# Minibinder substitutions against a Polaromonas cytoskeletal protein

The target is a polymer-forming cytoskeletal protein from an unclassified Polaromonas, possibly a single domain of it. Its site consists of short strands and the loops around them. All structures and binding outcomes here are computed predictions, not assay results.

Target sequence: MTATSTAFPAHAAGPSAFGAGATELAGSRPAPSLLVVANSEPSDARDRAIAPANPEIDQFIKDIDADKVLLIPAGVRIKSDLVSNGNAVVISGVVEGRINAGSAPVIVKQGGEVVGAIESDEYVVVAGTVTSVEKDGDAVVTKGLLILAATGSIKGTVAYGRQRAYEGGTLSGRAVPFAERTNA

Starting binder: SIPPNVVRVVVESRAGLPAVRRLARQLARAQRRNGGAFPKYRGRRARSAYVEQDPDDPDTYYIYIVLD

Predicted structure:
């Protein structure tokens, strides 16, 4: 099981995405807790300012047409399956459901979460969390490119045409080759 | 109890009503355009959307998308 085998080819981080432990630079320690924020979250940009950025996905975000996007905002959990035809789906909040974006991309931003599955023919970027509902069920299915960012976490089965995983990103589950027969 | 021309979407939010309304508008727009947003209602266009807060749980909202 040591084969993190997700690493072919195209990755800036290299196949050595082995070890979340290799990221023990400062700041990797679990928050010890007691950071009591006395007031609510006014401009608590503080959280935002502290959270690590994901420069590896900035270009994907910049390429999203603001007129053709379905944005799931932070702080919101929607319980619904979603489909898209031509609209990118950008997830800063939580989706409990299956997302089928067709030929449009899906981006799960840091802090975003999907409990269900994501399908896209173009690409899927995971900088947040995707968790399959069923044990061993699909989490991400794409004919195109799966990008697992440094802050991303996927639990479940992934199927992709190509993949690019950055050091720090994790997959707990199985990776299988995308097959044409799954494109109905 | 839900009419057949209405989609009800359950949303939990601590970001408050403005964020939920913003989501409701995006969902309605997506369902109004040919691509749709809801698999079960493919091809049925949204006419309007509105949001109600759960009377017993202030963090729970219901988005209602009214279809043609």
């Amino acid at each position: 099981m040591t084969a993190t085998s997700t690493a072919f080819p195209a990755h800036a981080a290299g196949p050595s995405a082995f070890g979340a432990g290799a990221t023990e630079l400062a700041g990797s320690r679990p928050a010890p807790s007691l950071l009591v924020v006395a007031n609510s979250e006014p401009s608590d940009a503080r959280d935002r300012a502290i959270a690590p950025a994901n420069p590896e996905i900035d270009q994907f975000i910049k390429d999203i047409d603001a007129d053709k996007v379905l944005l799931i905002p932070a702080g919101v959990r929607i319980k619904s399956d979603l489909v898209s035809n031509g609209n990118a789906v950008v997830i800063s909040g939580v989706v409990e459901g299956r997302i089928n974006a067709g030929s449009a991309p899906v981006i799960v931003k840091q802090g975003g979460e999907v409990v269900g599955a994501i399908e896209s023919d173009e690409y899927v970027v995971v900088a947040g969390t995707v968790t399959s509902v069923e044990k061993d069920g699909d989490a991400v299915v794409t004919k195109g490119l799966l990008i697992l960012a440094a802050t991303g976490s996927i639990k479940g089965t992934v199927a992709y045409g190509r993949q690019r995983a950055y050091e720090g990103g994790t997959l707990s589950g199985r990776a299988v080759p995308f097959a044409e027969r799954t494109n109905a | 109890s839900i009419p057949p021309n209405v989609v009800r979407v359950v949303v939990e939010s601590r970001a408050g009503l403005p964020a939920v309304r913003r989501l409701a508008r995006q969902l309605a727009r997506a369902q109004r355009r040919n691509g749709g947003a809801f698999p079960k209602y493919r091809g049925r266009r949204a006419r309007s959307a509105y949001v109600e807060q759960d009377p017993d749980d202030p963090d729970t909202y219901y988005i209602y998308i009214v279809l043609d």

The site runs from target D67 to N87. The first strand of the 68-residue binder pairs with target R77 and K79, its first helix lies against L70, L71 and I78, and a following loop meets D81 to V83. Each round modifies the running best, initially the starting binder. Substitutions always refer to the binder.

## Round 1: S13E and A19G

S13E with A19G appears highly detrimental to predicted binding. Strand residue S13 hydrogen-bonds to the target's G75 backbone and rests on V76, while helix residue A19 only grazes P73 and V76. The variant has no reliable pose. Glutamate may crowd the site, or glycine may loosen the helix.

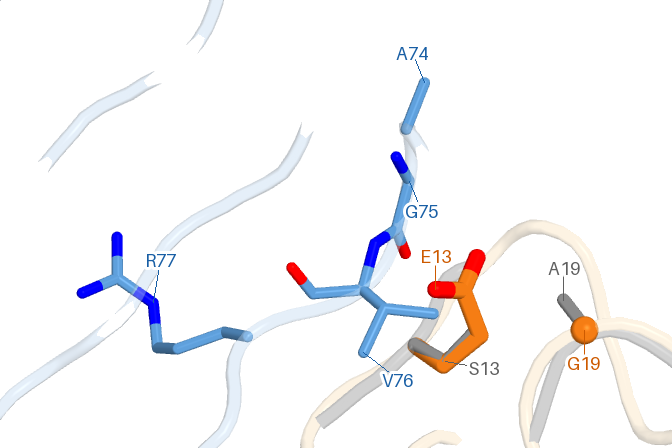
S13E and A19G overlaid on the earlier pose near target A74 to R77, with old side chains gray, new ones orange and target residues blue. Throughout, dashed lines are the polar contacts of just the one model drawn; the description keeps to bonds found in a majority of the models.

## Round 2: F38V

F38V reduces predicted engagement relative to the running best. Loop residue F38 only brushes target S80 to V83, yet the valine variant cannot be placed confidently. The ring may support the loop, whose A37 and P39 contact the target.

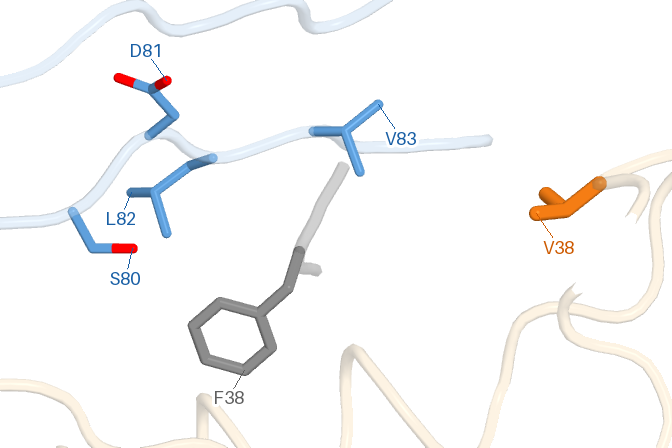
F38V overlaid on the earlier pose beside target S80 to V83.

## Round 3: L23D and F38Q

With L23D and F38Q in place, the target is predicted to be engaged worse, and the pose is uncertain. Helix residue L23 sits against target P73 and I78, a nonpolar patch where aspartate would be costly to bury. Losing the F38 ring could also account for the drop.

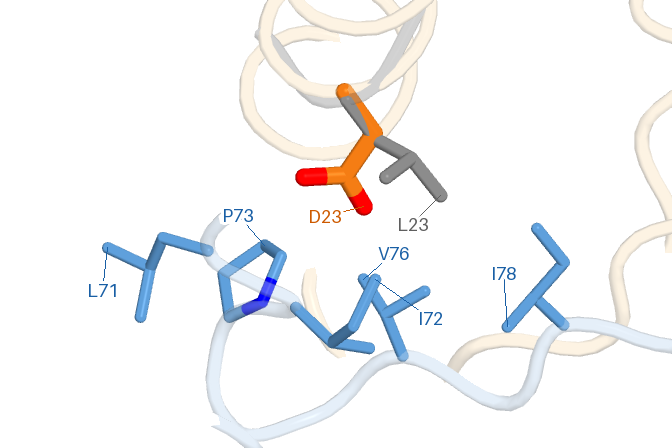
L23D overlaid on the earlier pose near target P73, V76 and I78.

## Round 4: S13I

Predicted affinity falls sharply with S13I, and no dependable pose emerges. Isoleucine cannot make serine's hydrogen bond to target G75 and adds bulk beside V76. Together with round 1, this suggests little room at position 13.

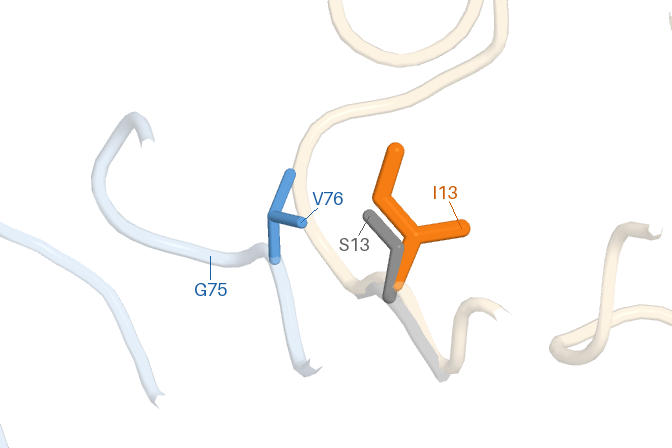
S13I beside target G75 and V76.

## Round 5: L27R and R29M

The L27R and R29M variant is predicted to engage far less strongly than the running best. In the helix, L27 lies on target L70 and I78, while R29 scarcely reaches V69. The new pose is unresolved, but a charge between hydrophobic residues is the likelier problem.

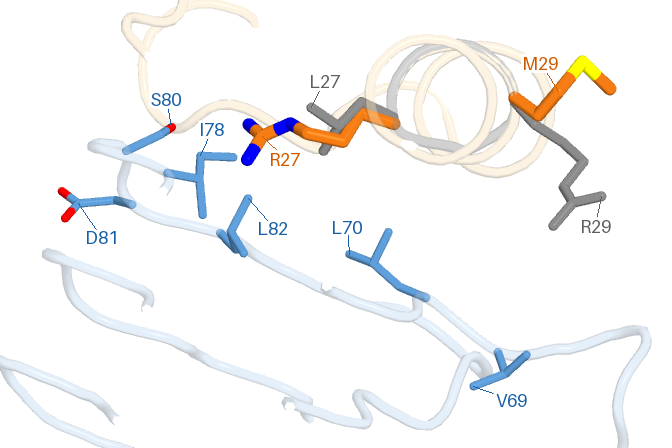
L27R and R29M overlaid on the earlier pose near target V69, L70 and I78.

## Round 6: V9L and F38L

V9L with F38L appears detrimental to predicted binding and leaves the pose in doubt. V9 contacts target I78 from the pairing strand. Leucine is longer and less inclined to form strands, though the missing F38 ring may be explanation enough.

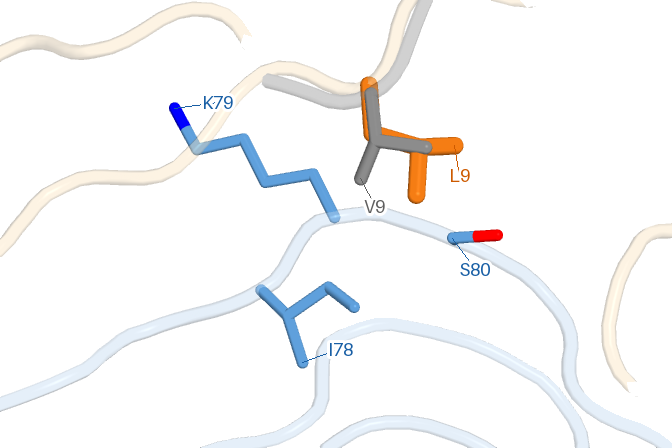
V9L overlaid on the earlier pose beside target I78 to S80.

## Round 7: V11Q and A30K

V11Q with A30K lowers predicted engagement, again without a trustworthy pose. Strand residue V11 rests on target I78, and helix residue A30 lies just within reach of N87. Both become longer and polar, and either could disturb the packing.

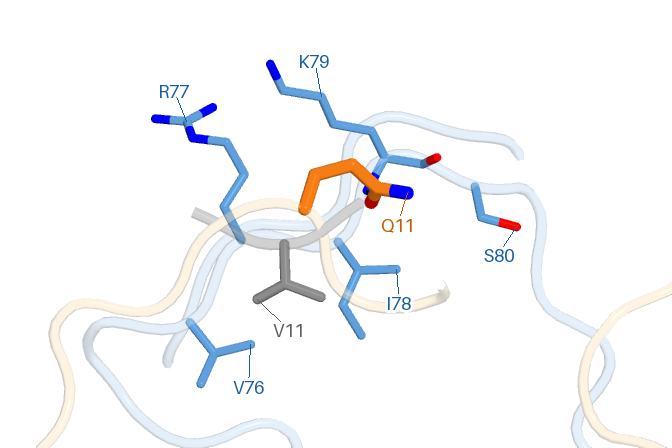
V11Q beside target V76 to S80.

## Round 8: V10T and R33E

With V10T and R33E in place, the target is predicted to be engaged far better, and this becomes the running best. Threonine, strand-friendly like valine, keeps the backbone hydrogen bond to target K79 but loses the packing there. Binder Q26 also stops packing against L71. Loop position 33 has no lasting target contact before or after, so the contacts do not explain the gain.

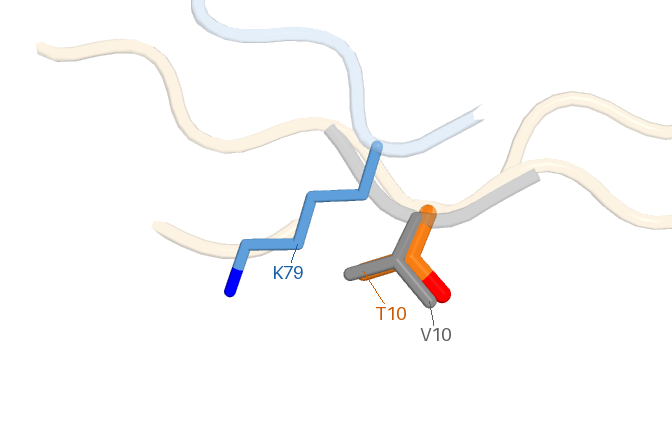
V10T beside target K79.

## Round 9: A19R and F38W

Predicted affinity drops steeply with A19R and F38W, and the binder has no convincing placement. A19 lightly touches target P73 and V76, and F38 skims S80, D81 and V83. Either larger side chain may fail to fit.

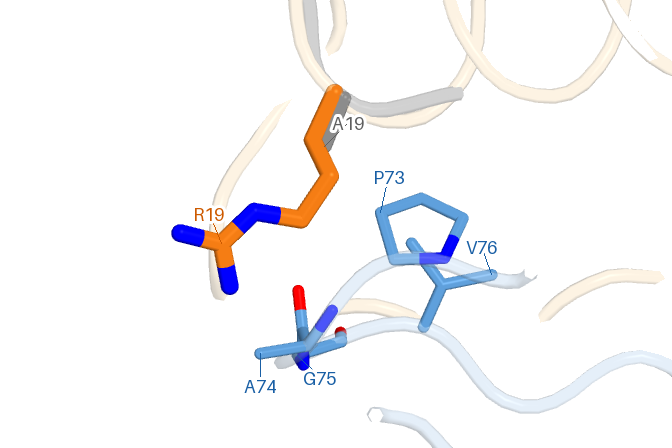
A19R overlaid on the earlier pose near target P73 to V76.

## Round 10: V11E and N34L

The V11E and N34L variant is predicted to engage far less strongly, with no settled pose. Glutamate puts a charge where V11 meets target I78. In the loop, leucine cannot reproduce the side-chain hydrogen bonding available to N34, which bonds to and rests on N87.

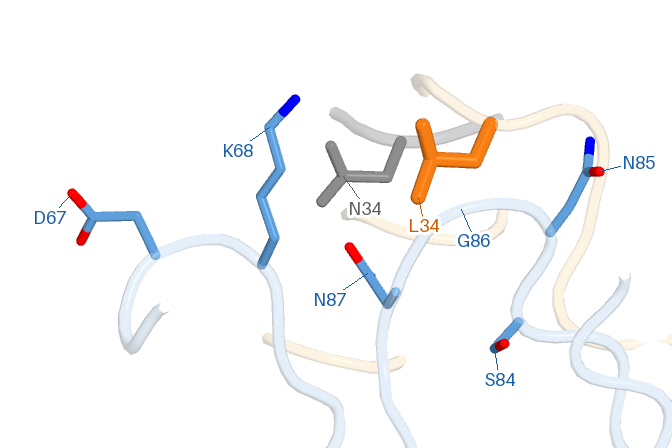
N34L near target S84 to N87.

## Round 11: A30I

A30I appears beneficial to predicted binding and is carried forward. Alanine only grazes target N87, whereas isoleucine packs against both L70 and N87, probably filling spare space beside the helix. Binder Q26 gains contact with L70, R29 bonds to N87, and N34 meets N85.

Meanwhile, binder L23 leaves target I72, A15 stops packing on G75, and S13 loses its bond to G75. That bond is evidently dispensable here, which points to bulk as the problem with the S13 substitutions.

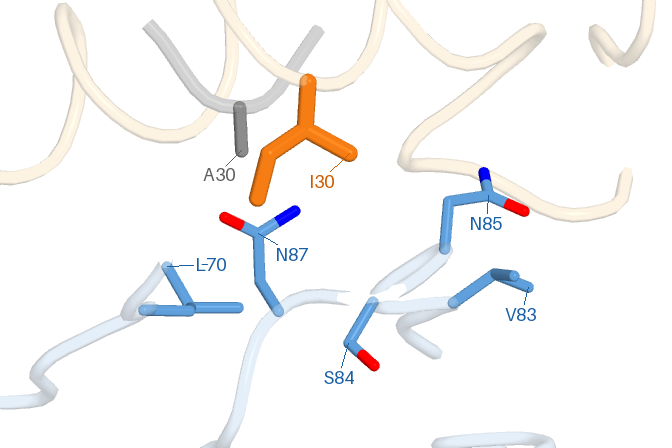
A30I among target L70, V83, S84, N85 and N87.

## Round 12: A15L and F38M

A15L with F38M reduces predicted engagement relative to the running best. Leucine turns a glancing loop contact into packing on target G75. However, F38 now rests on L82, and methionine gives that up, only brushing S80, D81 and V83. That loss may outweigh the new contact.

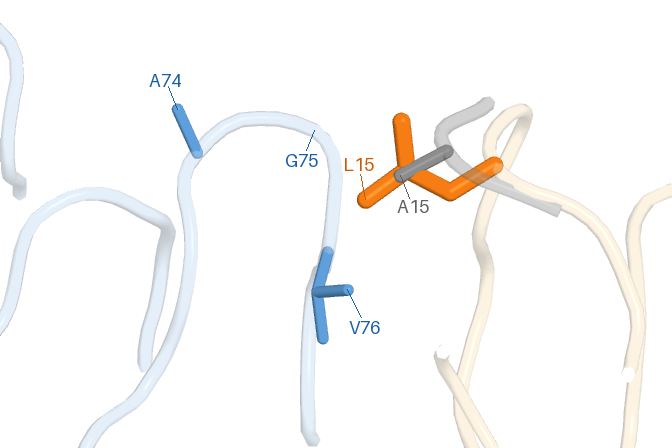
A15L beside target A74 to V76.

## Round 13: S13L and Q26L

With S13L and Q26L in place, the target is predicted to be engaged far worse, and the pose is unreliable. S13 now only skims target G75 and V76, but leucine may still crowd them. Helix residue Q26 lies on L70 and L71 and hydrogen-bonds to the L71 backbone, which a leucine side chain cannot do.

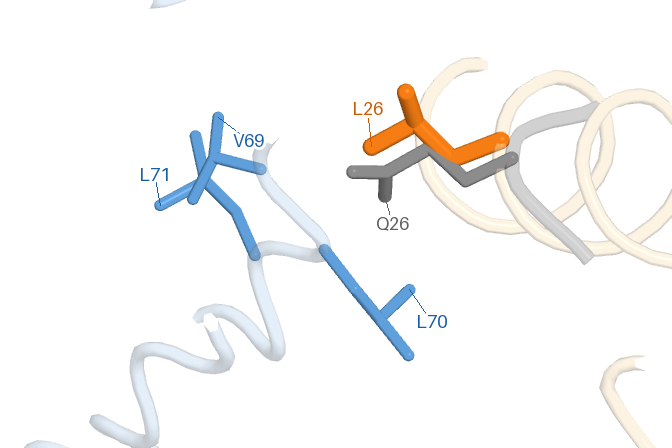
Q26L beside target V69 to L71.

## Round 14: L27F

Predicted affinity falls sharply with L27F. Leucine now packs on target L70, and phenylalanine reaches I78 and L82 as well. But binder V9 and V11 both lose I78, suggesting that the ring wedges the strand away from its hydrophobic partner.

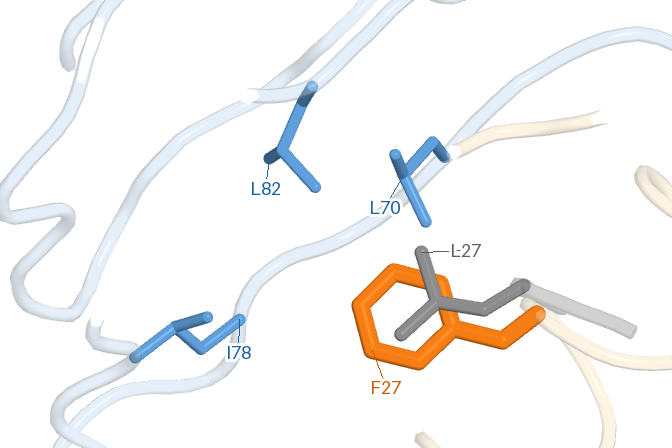
L27F among target L70, I78 and L82.

## Round 15: A15I and N34E

The A15I and N34E variant is predicted to engage more strongly and becomes the running best. Isoleucine settles on target V76, which alanine only brushes. E34 keeps a backbone hydrogen bond to N85 but gives up the packing there and the bond to N87. Binder G36 also loses its bond to N85. The hydrophobic contact is a plausible source of the gain, though neither substitution is tested alone.

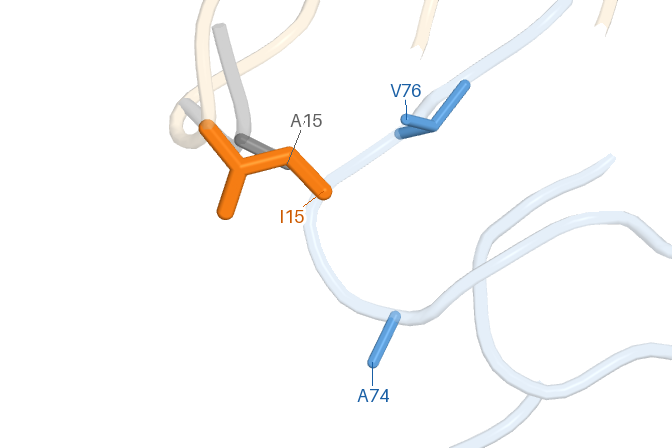
A15I beside target A74 and V76.

## Round 16: R14I and E33L

R14I with E33L appears inconsequential for predicted binding, so the running best stands. I14 keeps the backbone bond to target G75 and adds packing there, while L33 rests on N85, which glutamate only grazes. Binder I15 reaches P73, and G36 regains its bond to N85. These loop contacts may be too exposed to add much.

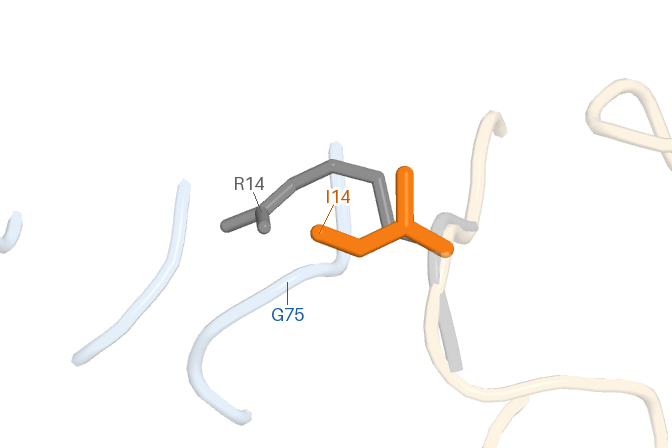
R14I beside target G75.

## Round 17: V11M and I30V

V11M with I30V greatly reduces predicted engagement. Methionine touches target V76 as well as I78, and binder I15 gains P73. The shorter V30, however, trades L70 and N87 for S84. Binder T10 and E12 no longer pack on K79, and L23 leaves I78. Either substitution could be unsettling the strand and helix.

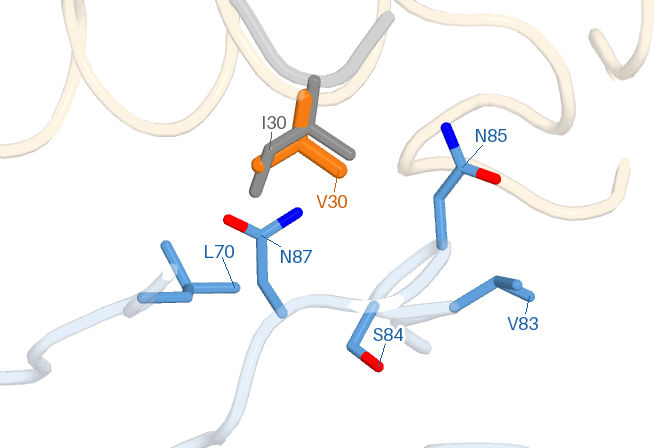
I30V near target L70, S84 and N87.

## The overall best design

The best design comes from round 15 and carries V10T, A15I, A30I, R33E and N34E. It is predicted to bind far better than the starting binder, with a confidently modelled interface.

Final binder: SIPPNVVRVTVESRIGLPAVRRLARQLARIQREEGGAFPKYRGRRARSAYVEQDPDDPDTYYIYIVLD

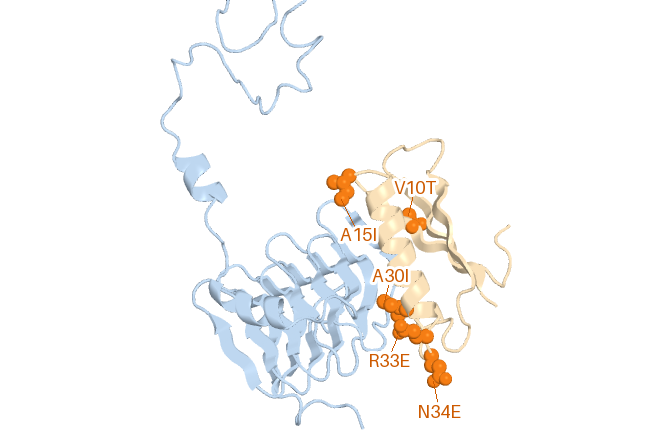
The final complex, with the target pale blue, the binder pale orange and side chains that differ from the start as orange spheres.

## What this target wants

The predictions favor a binder strand that pairs through the backbone, with T10 on target K79, E12 on R77 and R14 on G75. E12 also forms salt bridges with R77 and K79. In the later loop, E34 and A37 make backbone bonds to target N85 and V83, and P39 rests on D81 to V83.

Between these, the models favor closely fitted aliphatic side chains: V9, V11 and L23 against target I78, and L27 and I30 against L70. Polar Q26 and R29 bond to the backbone of target L71 and V69. A30I is the only gain isolated to one substitution, while T10, I15, E33 and E34 are supported only in pairs.

The predictions argue against enlarging S13, putting phenylalanine at 27 or replacing F38. Polar or charged residues at 11, 23 and 27 also accompany losses, though always alongside another substitution. Extra contacts bring no predicted benefit when they displace the packing around target I78.